The binder covers a patch of a bacterial Tr-type G domain-containing protein where a loop with exposed backbone lies beside helices bearing both hydrophobic and charged side chains. It is a nanobody, and it reaches this surface mainly through its CDR2 and CDR3 loops.

Target sequence: MPAKKIVLIIDASVGLTRDDLDMLHSLEEHQKNIIVVANKVDKIKPAKYQEQLKAIKELIGVHQIIPFSAKDKIGDVELLKEIL

Starting binder: EVQLVESGGGLVKPGGSLRLSCAASGFTFSDYMMAWFRQAPGKEREFVSAILTDGIALYARSVKGRFTISRDNAKNSLYLQMNSLRAEDTAVYYCAAGEPGRINVSRSRMDYWGQGTLVTVSS

Predicted starting complex, target first:
């Protein structure tokens, strides 16, 4: 059986809220299979894009990250493949 | 005037330890996420560790388990205990204060910076 995956959505343009961090740590503590959707990547200035994604990766560790924007159609196909 | 003043850098052999301090003034220290960054020669300044206002610590993967961040709000001081030091830890270490309200460890989101303290790990 495929393992259940839990999606955690964050606003990549501004960073994590405290609630986001608490949820991430709770899911990790309960050994959940986590996918992090880094939403609103279209709002990150191009010059700061790689820096901001690197900063997010430092906080989320080894979990899969999908850069996402519904506006610019970024990451929607990749996300659907992971949750189906 | 906001000031962040780092101290405690020096020369140490691989496997050794150092403790960095950062004295803060000119702002309400207890309201800020505090952080350490480092910059090795020829490289960009990179995140090392952060500590939230309630004491929750965050670490870059390269230092987790070897470094311990702490803060003393009564003394307006930030600390970094560095153990099991390696040559790749050689860098100028910077104290930084992050914007309240979001957890963002991008160097572009830091409101204040210190002048840095040099740590050299060499045989």
């Amino acid at each position: 059986m495929p393992a259940k995956k839990i999606v955690l959505i964050i606003d990549a343009s501004v960073g994590l809220t405290r609630d986001d961090l608490d949820m991430l740590h709770s899911l990790e503590e309960h050994q959940k299979n986590i996918i992090v959707v880094a939403n609103k990547v279209d709002k990150i200035k191009p010059a700061k894009y790689q820096e901001q994604l690197k900063a997010i990766k430092e906080l989320i560790g080894v979990h899969q990250i999908i850069p996402f924007s519904a506006k610019d159609k970024i990451g929607d196909v990749e996300l659907l493949k992971e949750i189906l | 005037e906001v000031q962040l003043v780092e101290s405690g850098g020096g020369l140490v052999k691989p496997g050794g330890s150092l403790r960095l301090s950062c004295a803060a003034s000119g702002f309400t220290f207890s309201d800020y996420m505090m952080a350490w960054f480092r910059q090795a020669p020829g490289k960009e300044r990179e995140f090392v560790s952060a500590i939230l206002t309630d004491g929750i610590a965050l670490y870059a993967r390269s230092v987790k388990g070897r470094f311990t961040i702490s803060r003393d709000n009564a003394k307006n001081s930030l600390y970094l205990q560095m153990n099991s030091l390696r040559a790749e830890d050689t860098a100028v270490y910077y104290c930084a204060a992050g914007e309240p309200g979001r957890i963002n460890v991008s160097r572009s989101r830091m409101d204040y910076w210190g002048q840095g303290t040099l740590v050299t790990v060499s045989s």

Residues are numbered sequentially along each chain, without an antibody numbering scheme. All structures and binding effects here are computed, and none is measured. Each mutant is made from and compared with the working design, the best so far.

## Mutant 1: D54E

The D54E variant is predicted to lose much of its affinity. Binder Asp54, in CDR2, forms a salt bridge with target Arg18, whereas glutamate yields no reliable binding geometry. The charge is unchanged, so side-chain length probably matters.

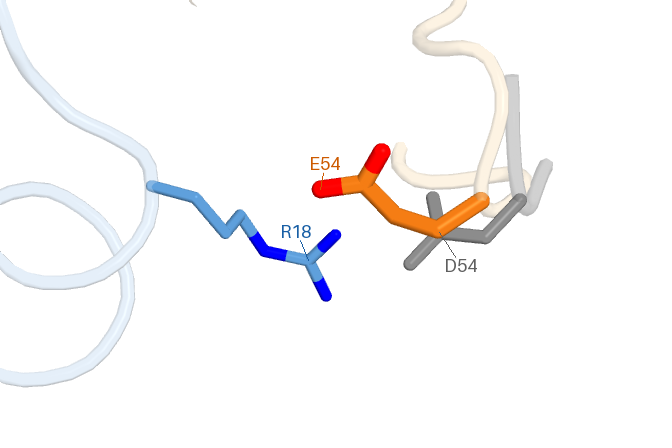
D54E overlaid on the earlier pose near target Arg18, with the old side chain gray, the new one orange and the target blue. These views use one predicted model apiece and draw its polar contacts as dashes; the discussion ignores those that don't recur across predictions.

## Mutant 2: S106G

The predicted affinity with S106G roughly equals that of the working design. Binder Ser106, in CDR3, rests against target Glu51 and hydrogen-bonds to it. With glycine the binder sits differently, and this position only grazes target Asp20. Serine stays.

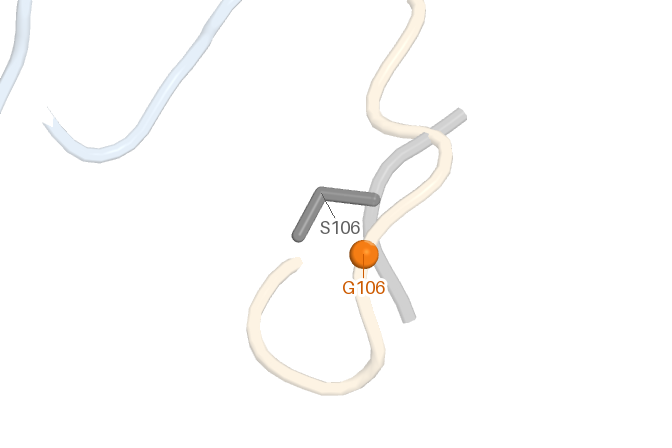
S106G, with the old binder overlaid on the new pose and no target residue near enough to draw.

## Mutant 3: I56L

With I56L, the binder is predicted to rank above the working design. In CDR2, Ile56 hardly reaches target Arg18, while leucine lies against both Arg18 and Leu21. The added packing may help, as may losing isoleucine's branch next to the backbone. I56L is carried forward.

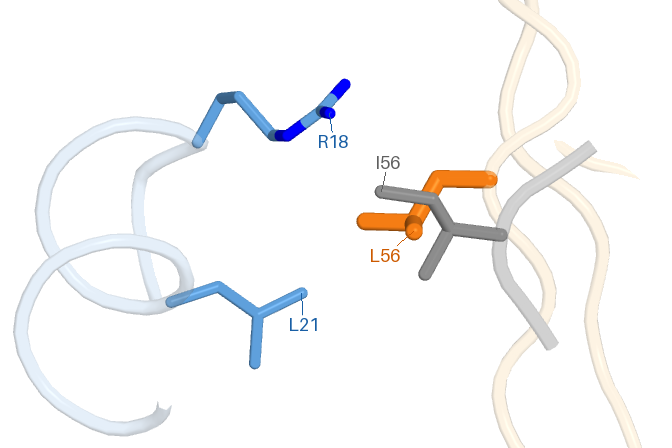
I56L beside target Arg18 and Leu21.

## Mutant 4: R107P

For the R107P variant, predicted affinity rises. Arg107 in CDR3 packs against target Glu51 and forms a salt bridge with it, and proline keeps only the packing. Proline restricts the backbone, so a steadier loop may outweigh the lost charge pair. R107P joins the working design.

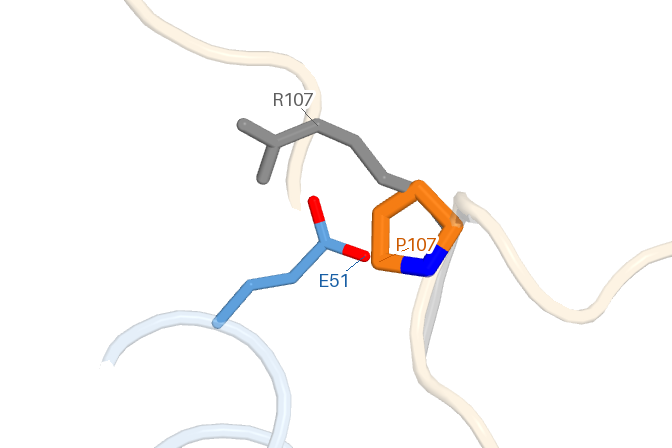
R107P beside target Glu51.

## Mutant 5: S108D

Computationally, S108D binds less well than the working design. Ser108 in CDR3 touches target Lys48 and hydrogen-bonds to target Glu51 through both backbone and side chain. Aspartate gains a salt bridge to Lys48 but loses those bonds, and its charge probably repels Glu51. Binder Leu56 and Ser106 also lose their packing on target Arg18 and Glu51, respectively.

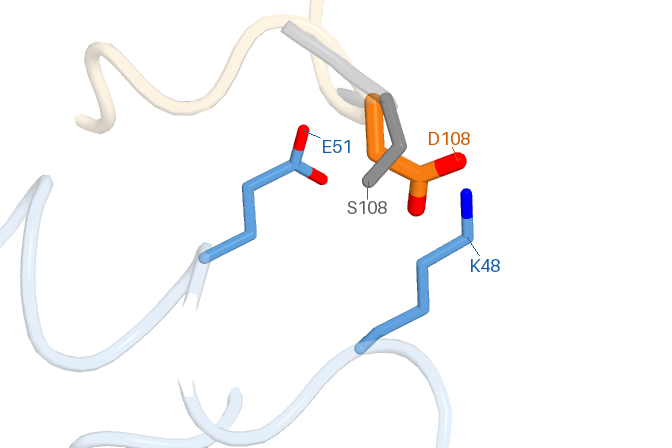
S108D with target Lys48 and Glu51.

## Mutant 6: S108N

The S108N variant is expected to lose a great deal of affinity. Like serine, asparagine hydrogen-bonds to target Glu51, but its packing shifts from target Lys48 to Glu51. So modest a rearrangement does not readily explain the size of the loss.

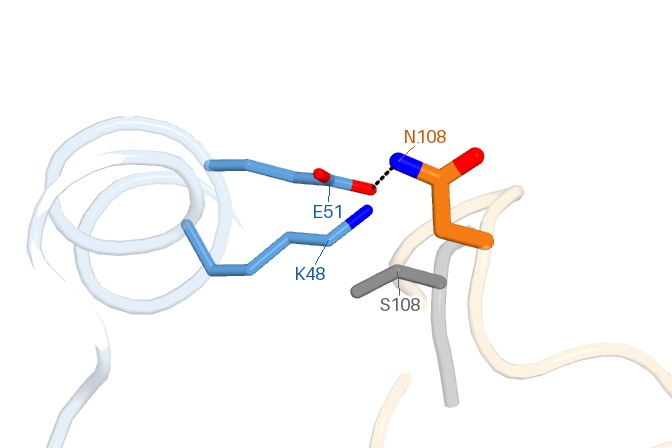
S108N with target Lys48 and Glu51.

## Mutant 7: I103S+S106L

The modelled affinity of I103S+S106L trails far behind the working design's. Ile103 in CDR3 makes a backbone-to-backbone hydrogen bond with target Leu16 and nestles among Leu16, Arg18 and Leu21, while binder Ser106 engages target Glu51. The mutant has no dependable pose. Lost hydrophobic packing or added bulk could be responsible, and this pair cannot separate them.

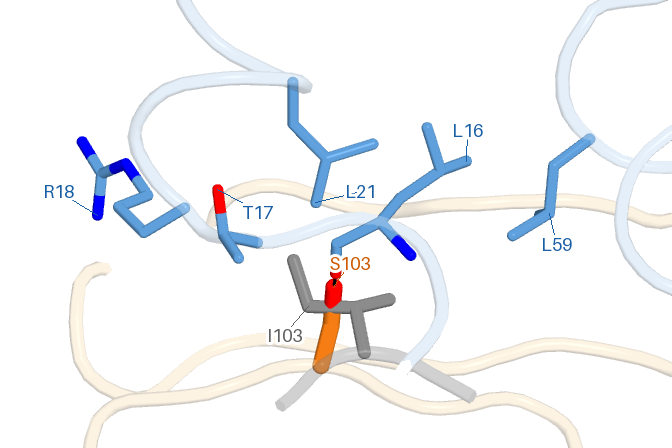
I103S with target Leu16, Thr17, Arg18, Leu21 and Leu59.

## Mutant 8: S106L

With S106L alone, the binder is predicted to rank far below the working design. Serine fits against target Glu51, but leucine leaves the binder without a convincing placement, suggesting that space here is tight. This mutation suffices for a large loss, so the cost of I103S remains unknown.

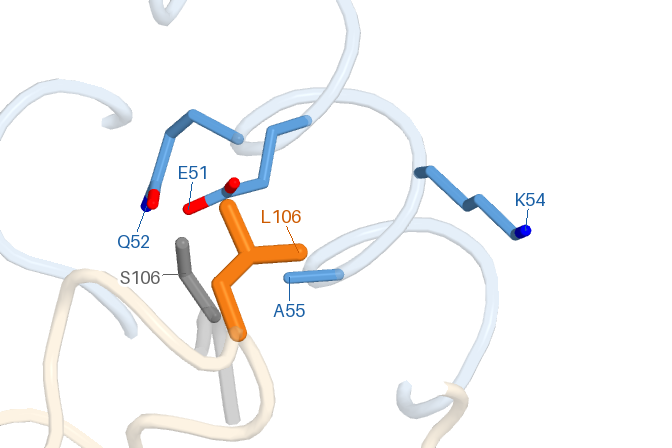
S106L overlaid on the earlier pose, with target Glu51, Gln52, Lys54 and Ala55.

## Mutant 9: L56A

For L56A, computed affinity stays about level. Binder Leu56 leans on target Arg18, which alanine only brushes. Leucine's packing thus seems dispensable, and its advantage over isoleucine may owe more to shape near the backbone. The working design keeps leucine.

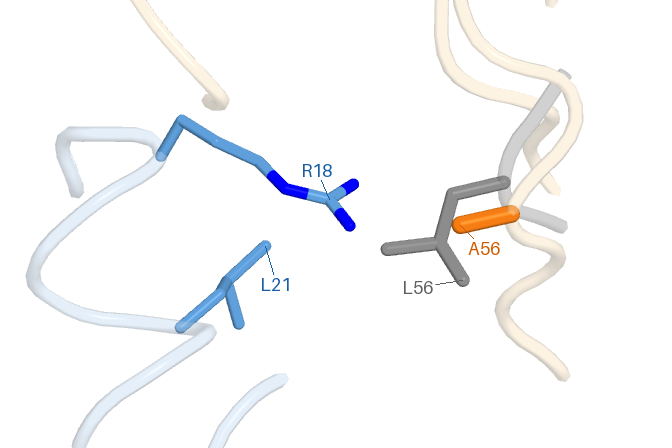
L56A beside target Arg18 and Leu21.

## Mutant 10: L56W

Computationally, L56W binds far less favorably than the working design. Tryptophan keeps the contact with target Arg18 and extends to Leu21, and binder Ile103 picks up target Leu59. However, binder Leu58 loses its hold on target Leu21, so the large ring may be displacing a useful neighbor.

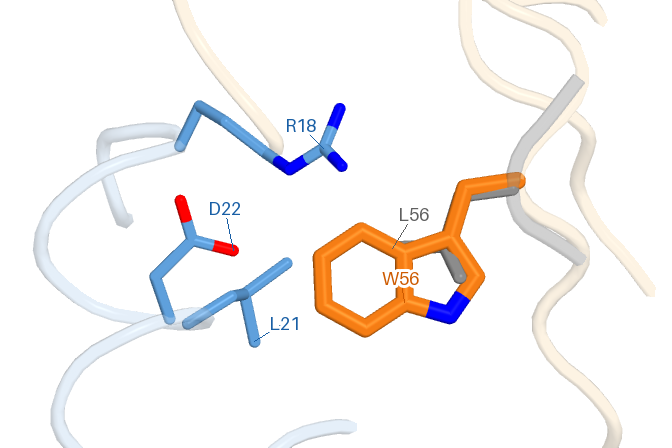
L56W with target Arg18, Leu21 and Asp22.

## Mutant 11: V105R

The V105R variant is predicted to lose affinity sharply. Val105 in CDR3 sits on target Ala55 and Leu59, and with arginine no trustworthy complex emerges. A long, charged side chain is probably a poor match for this hydrophobic patch.

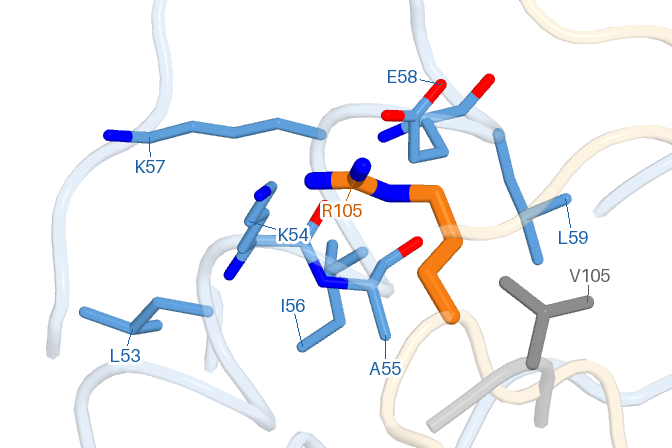
V105R overlaid on the earlier pose, with target residues Leu53 through Leu59.

## Mutant 12: L56A+S108D

The predicted affinity of L56A+S108D falls far short of the working design's. Binder Leu56 ordinarily meets target Arg18, and binder Ser108 meets target Lys48 and Glu51, but this mutant cannot be placed with confidence. Alone, L56A is about neutral and S108D is harmful, so leucine's packing may matter more once CDR3 is disturbed.

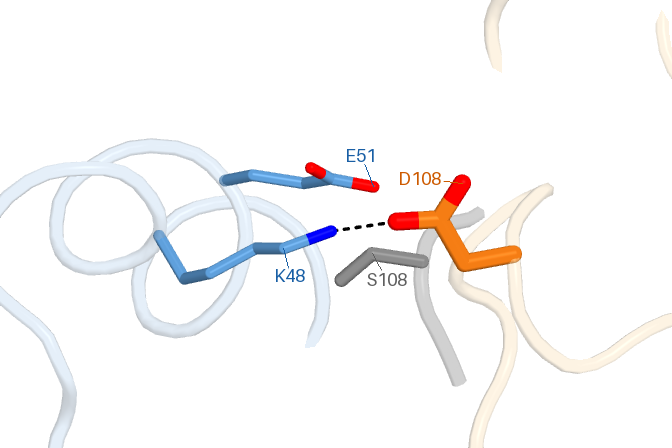
The S108D mutation of this pair, with target Lys48 and Glu51.

## Mutant 13: I103Y

With I103Y, the binder is expected to rank far below the working design. Tyrosine preserves the backbone bond to target Leu16 and the contacts with Arg18 and Leu21, but packs against Thr17 in place of Leu16. Binder Leu58 again parts from target Leu21. The ring may be too large to settle where isoleucine does.

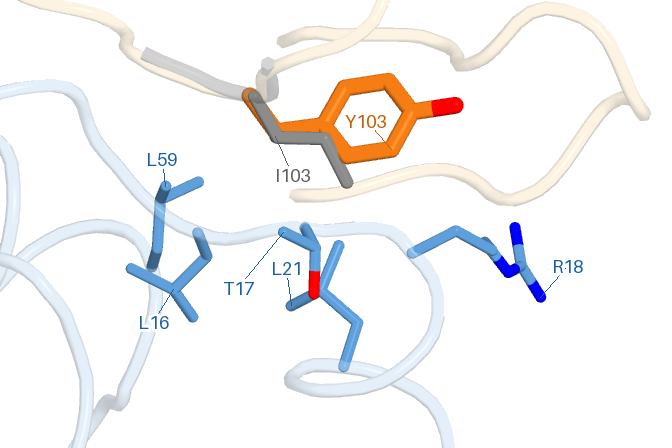
I103Y with target Leu16, Thr17, Arg18, Leu21 and Leu59.

## Mutant 14: L56Y+N104D

For L56Y+N104D, predicted affinity falls steeply. Binder Tyr56 still meets target Arg18 and adds a hydrogen bond to Asp22. In CDR3, Asn104 touches target Gly15 and hydrogen-bonds to target Gln52 and the Val14 backbone, whereas aspartate makes no lasting contact.

Elsewhere, binder Arg102 releases target Gly15 and Thr17, and binder Leu58 releases target Leu21, although binder Phe47 and Ile103 gain target Leu59 and Thr17, respectively. Losing asparagine's hydrogen-bond donor is a plausible cause, but so is the bulky tyrosine.

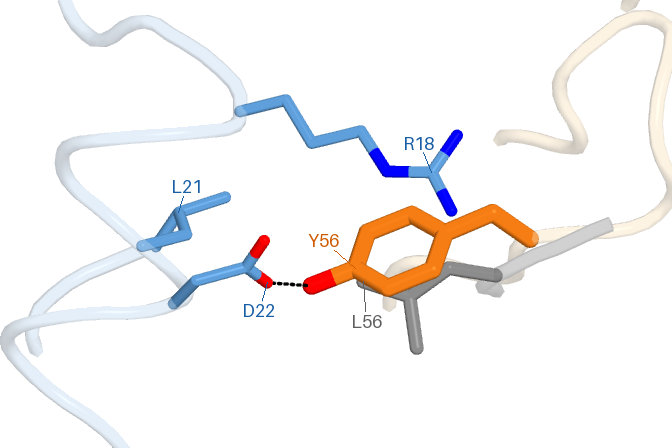
L56Y with target Arg18, Leu21 and Asp22.

## Mutant 15: L52Y

Computationally, L52Y compares very poorly with the working design. Leu52 in CDR2 lies against target Arg18, and tyrosine gives no well-defined binding mode. There may be too little room for an aromatic ring.

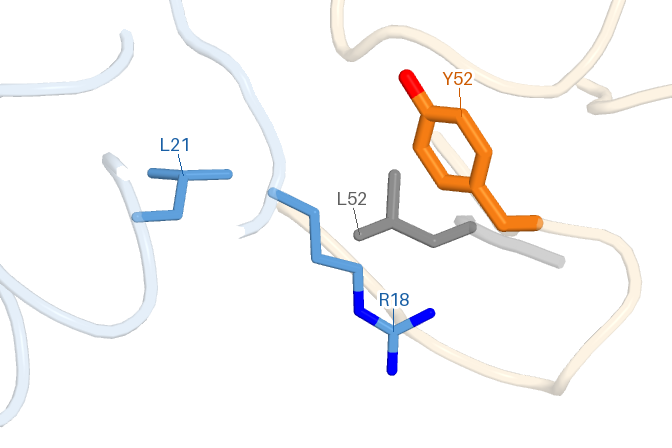
L52Y beside target Arg18 and Leu21.

## Mutant 16: S106A+D111L

The S106A+D111L variant is predicted to gain affinity. Binder Ala106 gives up serine's hydrogen bond to target Glu51 but stays packed against it. Position 111, also in CDR3, has no persistent target contact as either aspartate or leucine. The contacts do not explain the gain, and neither mutation can be credited alone. Both are carried forward.

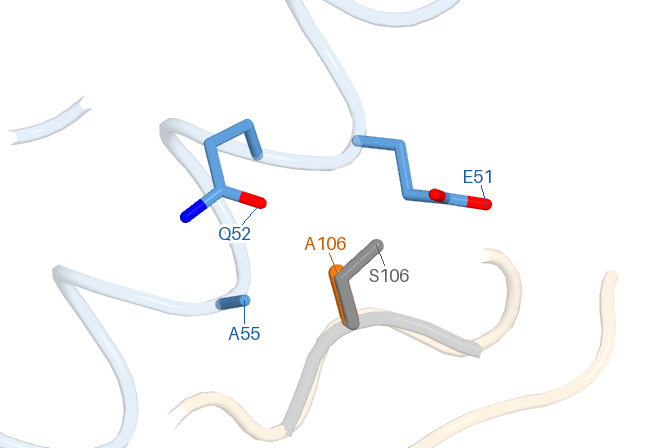
S106A with target Glu51, Gln52 and Ala55.

## Mutant 17: V105R+A106N

The computed affinity of V105R+A106N trails the working design's by a wide margin. Binder Arg105 retains valine's contact with target Leu59 but loses Ala55. Where alanine meets only target Glu51, binder Asn106 hydrogen-bonds to Glu51 and Gln52 and packs against both and Ala55.

Binder Arg109 also reaches target Val14. Yet binder Phe47 leaves target Glu58, and binder Ile103 stops packing against target Leu16 and Arg18. The larger side chains may gain local contacts by unseating the rest of the interface.

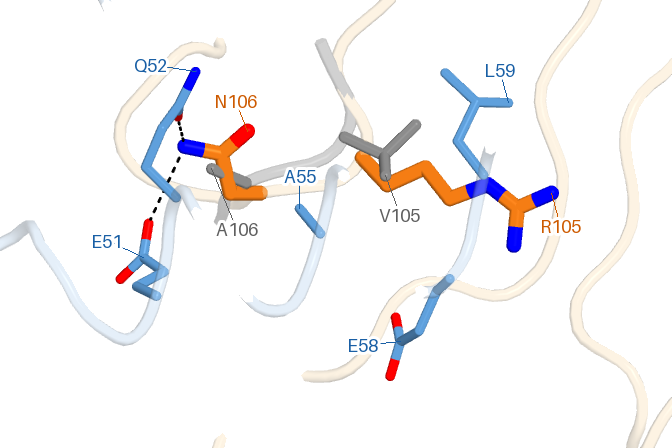
V105R+A106N with target Glu51, Gln52, Ala55, Glu58 and Leu59.

## The design and its target

The best design overall carries I56L+S106A+R107P+D111L and is predicted to bind far better than the start, with a confidently modelled interface.

Final binder: EVQLVESGGGLVKPGGSLRLSCAASGFTFSDYMMAWFRQAPGKEREFVSAILTDGLALYARSVKGRFTISRDNAKNSLYLQMNSLRAEDTAVYYCAAGEPGRINVAPSRMLYWGQGTLVTVSS

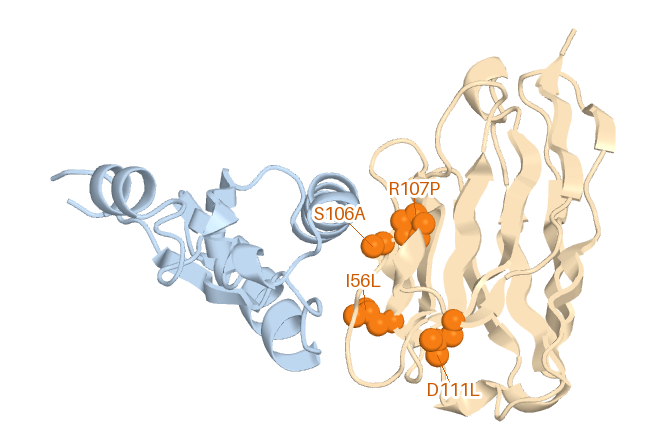
The final complex, with the target pale blue, the binder pale orange and side chains that differ from the start as orange spheres.

The predictions favor a binder whose CDR3 follows the target's loop, with Arg102, Ile103 and Asn104 hydrogen-bonding to the backbone of target Val14 through Leu16. They favor an aliphatic side chain at binder position 103 and a compact hydrophobic one at 105, over target Ala55 and Leu59. The neutral amide at 104 looks worth keeping, though it is never varied alone. Around target Glu51, the preferred binder has a small residue at 106, proline at 107 and serine at 108. Its Leu111 is supported only together with Ala106.

In CDR2, the predictions favor surrounding target Arg18 with the short acid Asp54, Leu52 and a modest side chain such as leucine or alanine at 56. Binder Leu58 on target Leu21 and framework Phe47 on target Glu58 complete the interface.

They disfavor aromatic rings at binder positions 52, 56 and 103, a longer acid at 54, arginine at 105, bulk at 106, and aspartate or asparagine at 108. On this surface, close fit appears to matter more than an extra salt bridge or hydrogen bond.